User: How does this nanobody sit on its target, the beta subunit of an aromatic-ring-hydroxylating dioxygenase from Euzebya?
Target: MAVHDFLNHEAELLDAHEYRSWLEMWEDDGIYWVPASDRSADDPDSAINIIYDNRRRIERRVAQLETGLRHAQIPASRLVRTIGTISATASDEGVDVRMAFVLVESRREQHVWSGRVEYALRARDEGFGIRQKKVLLVDPRKPLRTLAFLP
Starting nanobody: QVQLQESGGGLVQAGGSLRLSCAASGRISSTYSMGWFRQAPGKEREFVAAVSWRRGSTYNADSVKGRFTISRDNAKNTVSLQMNSLKPEDTAVYYCAAVDGPIVDDDEYDYWGQGTQVTVSS

Folding the sequences together gives this model.
């Protein structure tokens, strides 16, 4: 299934810290969005957000993560995530996707991150591009700042 | 192209007040948010307060909640930060910032001022 292969590929890239390959999955007008509360998830302008990046800001965030990984005194976080509960619905430009994830991060100790993701995927000649990725964390008050990875 | 200019910084005794102002030159559309970050010596830059142009929604960091008030003037593309009950820990360079989009709490903003020093003495 092309959608499942796309989502699995993204998960593999993010778990491997392959951010340049991950950037290629994005559309030029892509929006990467992590609301800071359940309420901001309904309207990003009504409350604060952890992340709300256009393409240029996504690129800048990746560059910062790569710089930190190259200069870190300790190893990068070891990551594994599983994705599931996937539903896909056709849209005018491609496919809307909802899924759940659980991510284990190990850096000195283990941390669990989880949530739901909503994608707007645009059809390309081959495969898809991400027009919007919205990450709905189970616990958005758990600090994501200074993370050496992306959800 | 947007340029941001801060004003209103200075030296004040603990318990005192200051009002910072930031004017944007160039075009700021209704989709922007503007606000303030600060950086103390040896620390990372941290979010202080911001306002969304579209909704007029405001947000203050927990460390300044109840003491600082952000306000905007859409006609002049200006934000102000009223800082009351100042403490020595508020000593920092305060930066005005603007982003095309909603308020975010990290420092990935598109436009930045040069900063204005606020020093709170005991």
């Amino acid at each position: 299934m092309a959608v499942h292969d796309f989502l699995n590929h993204e998960a593999e890239l993010l778990d491997a810290h392959e951010y340049r390959s991950w950037l290629e999955m994005w559309e030029d007008d892509g929006i990467y969005w992590v609301p800071a509360s359940d309420r901001s998830a309904d309207d990003p302008d009504s409350a604060i957000n952890i992340i709300y990046d256009n393409r240029r800001r996504i690129e800048r965030r990746v560059a910062q993560l790569e710089t930190g990984l190259r200069h870190a005194q300790i190893p990068a976080s070891r990551l594994v995530r599983t994705i599931g509960t996937i539903s896909a619905t056709a849209s005018d430009e491609g496919v809307d996707v909802r899924m759940a994830f659980v991510l284990v991060e190990s850096r000195r100790e283990q941390h669990v991150w989880s949530g739901r993701v909503e994608y707007a995927l645009r059809a390309r000649d081959e495969g898809f591009g991400i027009r919007q990725k919205k990450v709905l964390l189970v616990d958005p008050r758990k600090p994501l700042r200074t993370l050496a990875f992306l959800p | 192209q947007v340029q941001l200019q801060e004003s209103g910084g200075g030296l004040v005794q603990a318990g005192g007040s200051l009002r910072l102002s930031c004017a944007a030159s160039g075009r700021i559309s209704s989709t922007y948010s503007m606000g303030w970050f600060r950086q103390a010596p040896g620390k990372e830059r941290e979010f202080v307060a911001a306002v969304s142009w579209r909704r007029g929604s405001t947000y203050n960091a927990d460390s300044v909640k109840g003491r600082f008030t952000i306000s905007r003037d859409n006609a002049k593309n200006t934000v102000s930060l009223q800082m009351n009950s100042l403490k020595p820990e508020d000593t920092a360079v305060y930066y005005c910032a603007a982003v095309d989009g909603p308020i975010v709490d990290d420092d990935e903003y598109d436009y930045w001022g040069q900063g204005t020093q606020v020093t709170v003495s005991s």

Expert: Numbering each chain sequentially, the binder's CDR3 runs along target Ile48 to Tyr52 and presents acidic side chains to helical Arg56, Arg57, Arg60 and Arg61. CDR2 arginines pair with target Asp43 and Asp45. Every structure and binding effect here comes from computation, not experiment.

User: The first trial makes binder edits D105I and D110I. Would it lose grip?

Expert: No, its predicted grip stays about the same. Ile105 keeps the backbone bond to target Asn49 and adds packing on Ile50, while Ile110 gives up salt bridges to Arg56 and Arg57. Gain and loss may cancel. The start remains the incumbent, our best so far.

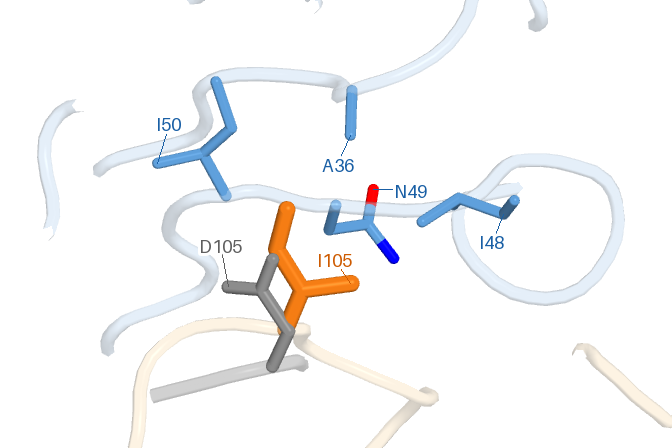
D105I beside target Ile48, Asn49 and Ile50, with the old side chain gray, the new orange and the target blue. These views use one predicted model apiece and draw its polar contacts as dashes; the description keeps to bonds found in a majority of the models.

User: Is V104T with D105I harmful or helpful?

Expert: Helpful, by prediction, and this becomes the incumbent. Thr104 touches target Asn49, Ile51 and Tyr52 as valine did, while Ile105 reaches Leu144. Binder Asp106 gains a backbone bond to target Ile50, and Asp107 a salt bridge to Arg70. The loop may sit better, though neither edit can take sole credit.

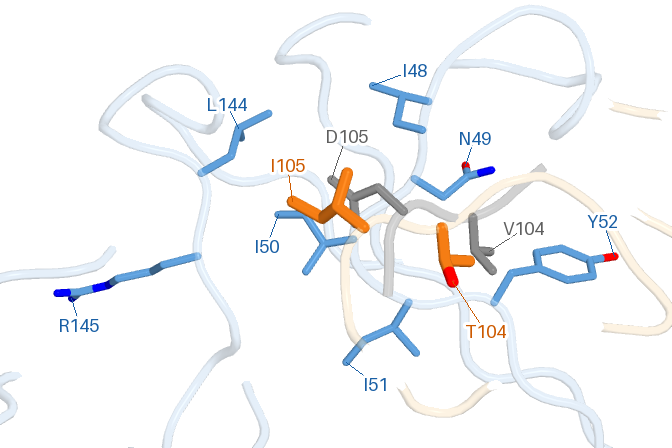
V104T and D105I with target Ile48 to Tyr52 and Leu144.

User: What would you expect from Y59D, D100Q and P102I?

Expert: Expect weaker binding. In CDR2, Asp59 gains a salt bridge to target Arg141, but Gln100 loses the backbone bond to Arg57. Ile102 keeps proline's contacts, yet losing the rigid ring may unsettle CDR3, whose bond to target Ile50 disappears.

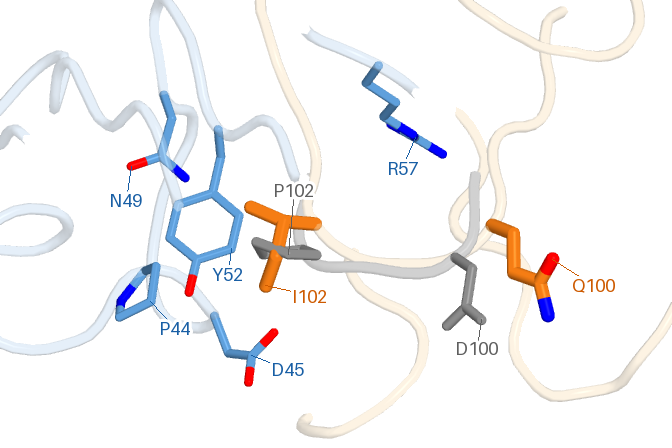
P102I and D100Q near target Pro44, Asp45, Tyr52 and Arg57.

User: Would S52E with T104V loosen the grip?

Expert: Yes, the predicted grip loosens greatly. CDR2's Ser52 only grazes target Asp45, and glutamate brings a negative charge beside it, probably causing repulsion. Val104 also lacks threonine's contact with target Ile51.

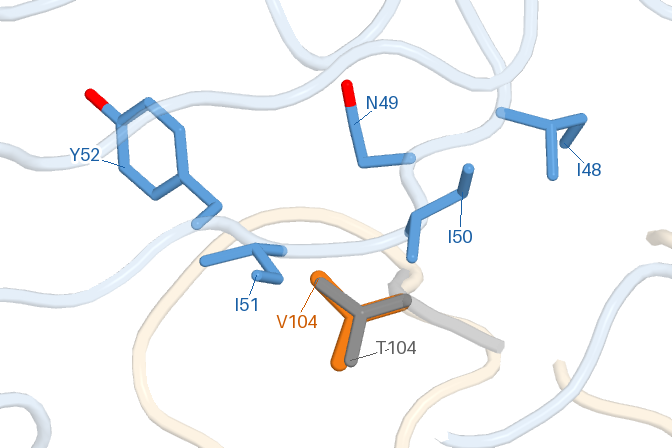
T104V against target Ile48 to Tyr52.

User: Does I103L with E108N help or harm?

Expert: It is predicted to help, giving a new incumbent. Leu103 keeps isoleucine's contacts with target Ile48 and Asn49. Asn108 trades salt bridges to target Arg60 and Arg70 for hydrogen bonds to Asp53, Arg60 and the Arg57 backbone. A short, neutral amide plausibly suits this mix of charges.

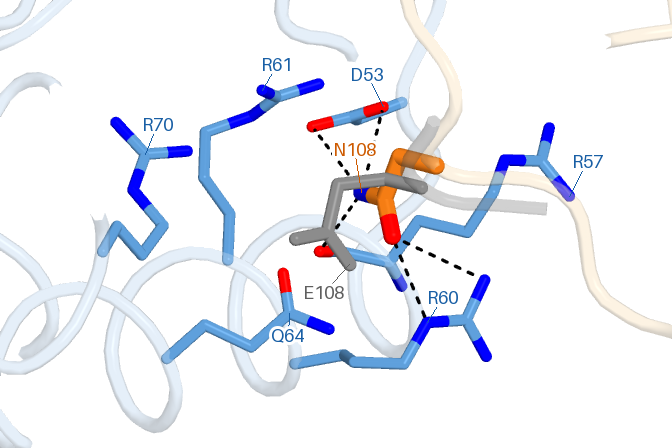
E108N among target Asp53, Arg57, Arg60 and Arg70.

User: What should I expect from L103G and D106F?

Expert: Much weaker binding, probably. Gly103 keeps its bonds to target Asn49 but no longer covers Ile48, and may make the loop floppier. Phe106 finds target Thr146 and Leu147, apparently poor compensation for aspartate's salt bridge to Arg61 and backbone bond to Ile50.

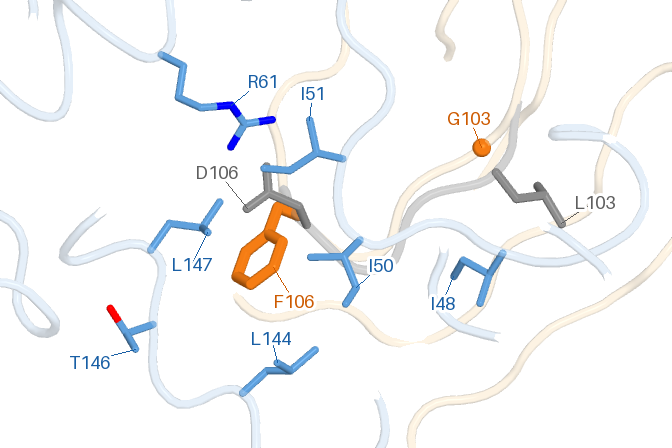
D106F and L103G near target Ile48, Ile50, Arg61 and Leu147.

User: Would the binder lose grip with R55K, S57H and N108E?

Expert: Yes, a large loss is predicted. In CDR2, Lys55 preserves the salt bridge to target Asp43, and His57 picks up Ser46. Glu108 regains a salt bridge to target Arg60 but drops the bonds to Asp53 and Arg57, which may be the costlier change.

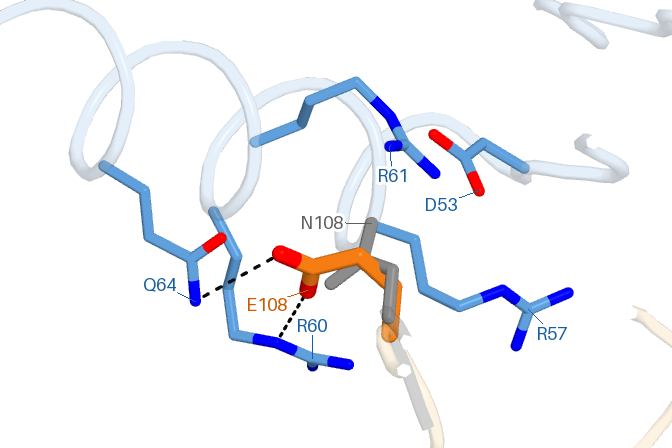
N108E near target Asp53, Arg57, Arg60 and Gln64.

User: Are V99I, I105T and Y109W together harmful or helpful?

Expert: Helpful, the prediction says, and the incumbent takes all three. Each keeps its target partners: Arg57 for Ile99, Ile48 and Asn49 for Thr105, Arg60 for Trp109. Binder Tyr59 adds contacts with target Ser46 and Ala47, but the edited residues' own contacts don't explain the gain.

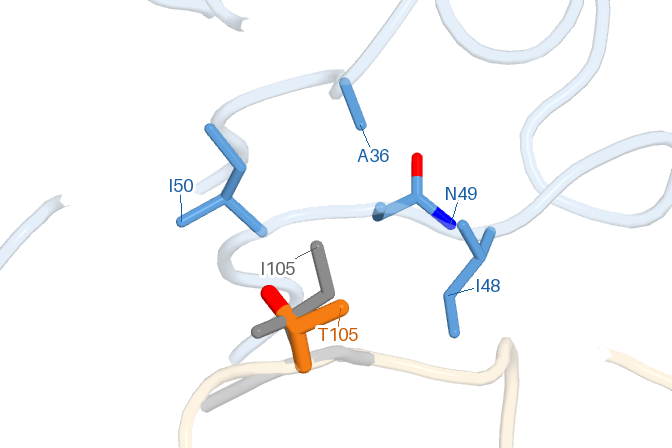
I105T beside target Ile48, Asn49 and Ile50.

User: What would R55Y and N108Y do?

Expert: Expect weaker binding. Tyr55 reduces the salt bridge with target Asp43 to a hydrogen bond. Tyr108 spreads over target Gln64, Arg70 and Thr146 but abandons asparagine's bonds to Asp53, Arg57 and Arg60. Broader packing seemingly cannot replace these polar pairings.

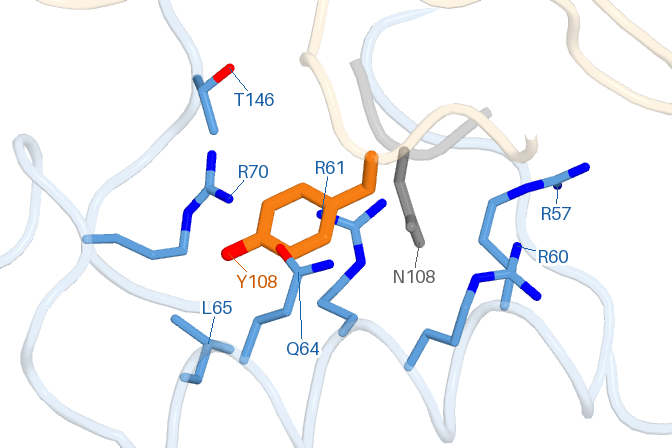
N108Y among target Arg61, Gln64, Arg70 and Thr146.

User: Would L103S with D107I cost any grip?

Expert: No, the modelled grip barely changes, so the incumbent stays. Ser103 leaves target Ile48 but keeps its backbone bonds to Asn49, and Ile107 forfeits the Arg70 salt bridge. Both lost contacts look dispensable.

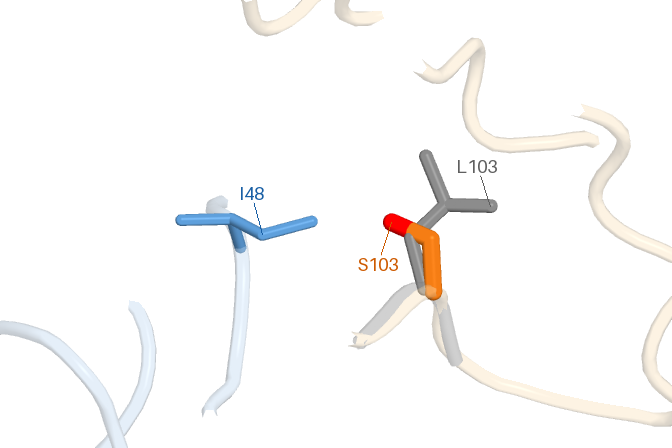
L103S beside target Ile48.

User: Do Y32R, P102Q and D110N harm or help?

Expert: They are predicted to harm. CDR1's Tyr32 only brushes target Arg56, and arginine finds no lasting partner. Gln102 adds a hydrogen bond to target Asp45 but sacrifices proline's rigidity. Asn110 loses salt bridges to target Arg56, Arg57 and Arg60, although removing that charge was tolerated alongside D105I, so blame is uncertain.

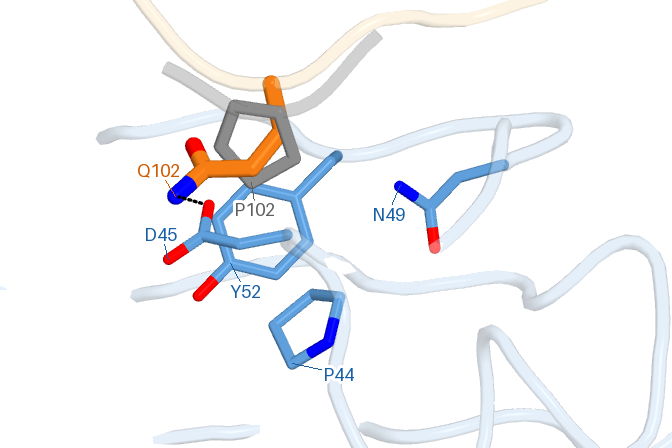
P102Q near target Pro44, Asp45 and Tyr52.

User: What would you expect of R54K, P102V and N108K?

Expert: Weaker binding, likely. In CDR2, Lys54 loses arginine's salt bridge to target Asp45. Val102 still rests on target Pro44 and Tyr52, while Lys108 gives up the Asp53 bond and brings positive charge near Arg61, where repulsion is plausible.

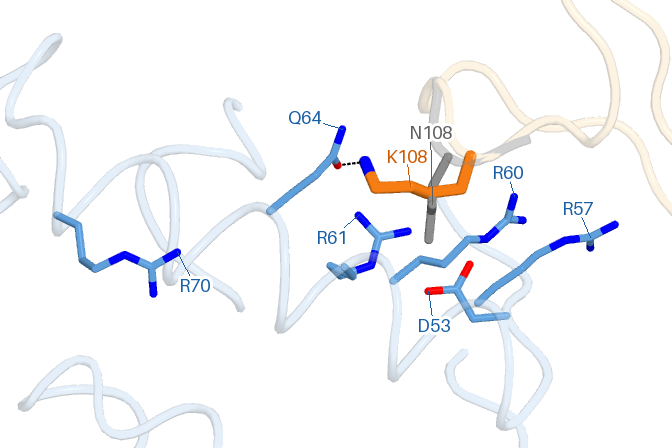
N108K among target Asp53, Arg60, Arg61 and Gln64.

User: Would the grip slip with L103I and T104F?

Expert: No, it is predicted to stay similar, leaving the incumbent in place. Ile103 matches leucine's contacts. Phe104 covers target Asn49 to Tyr52, like threonine, and also reaches Arg57, suggesting room for a ring but little reward.

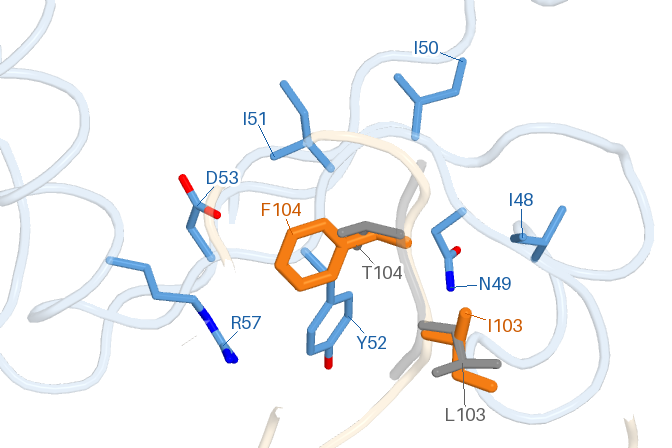
T104F and L103I with target Ile48 to Asp53 and Arg57.

User: Is D100S with T105Y harmful or helpful?

Expert: Neither; the prediction is roughly neutral, and the incumbent stands. Ser100 keeps the bond to target Arg57, and Tyr105 keeps the one to Asn49 while adding contact with Ala36. Both bonds use the binder's backbone, which may explain the tolerance.

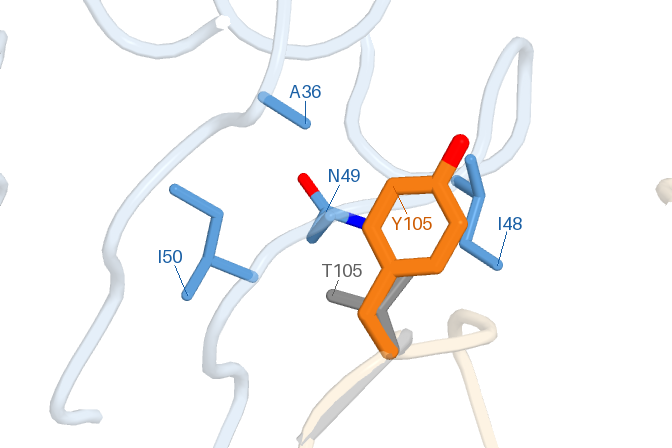
T105Y near target Ala36, Ile48 and Asn49.

User: What do you expect from Y59H, D100N and N108D?

Expert: Expect far weaker binding. His59 loses tyrosine's hydrogen bond to the target's Ser46 backbone, while Asn100 retains its bond to Arg57. Asp108 forms salt bridges to target Arg60 and Arg61 but faces Asp53, probably turning a hydrogen-bond partner into a source of repulsion.

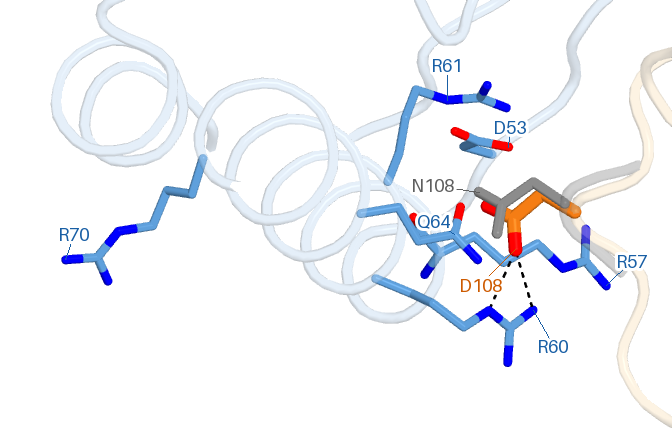
N108D among target Asp53, Arg57, Arg60 and Arg61.

User: Which design is best overall, and what does this target want?

Expert: The incumbent carrying V99I, I103L, V104T, D105T, E108N and Y109W, which is predicted to bind far better than the start, with a confidently modelled interface.
Final nanobody: QVQLQESGGGLVQAGGSLRLSCAASGRISSTYSMGWFRQAPGKEREFVAAVSWRRGSTYNADSVKGRFTISRDNAKNTVSLQMNSLKPEDTAVYYCAAIDGPLTTDDNWDYWGQGTQVTVSS

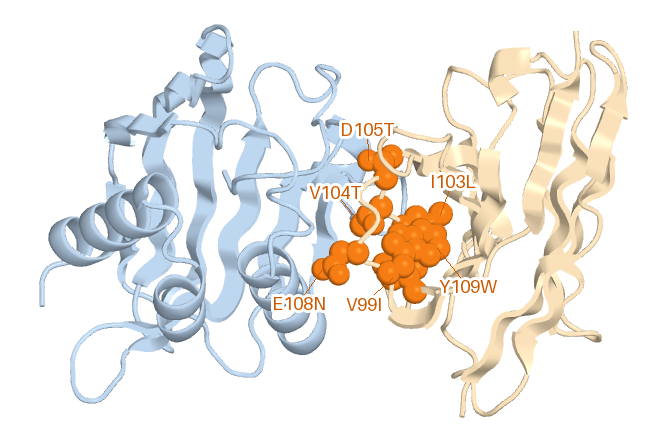
The final complex, target pale blue and binder pale orange, with side chains changed from the start as orange spheres.

Edits always came in groups, so single-position preferences are inferences. The predictions favor a CDR3 whose backbone at 103, 105 and 106 bonds to target Asn49 and Ile50. Side chains at 103 to 105 can vary, with leucine, threonine and threonine in the best design. Binder Pro102 against target Pro44 and Tyr52, and Asp106 against Arg61, look worth keeping. At 108, the predictions favor asparagine linking target Asp53 and Arg60; the case for acids at 107 and 110 is weaker.

In CDR2, they favor Arg54 and Arg55 facing target Asp45 and Asp43, and Tyr59 lying on Ser46 to Ile48. They disfavor an acid at binder 52, glycine at 103 combined with phenylalanine at 106, and charged or bulky side chains at 108.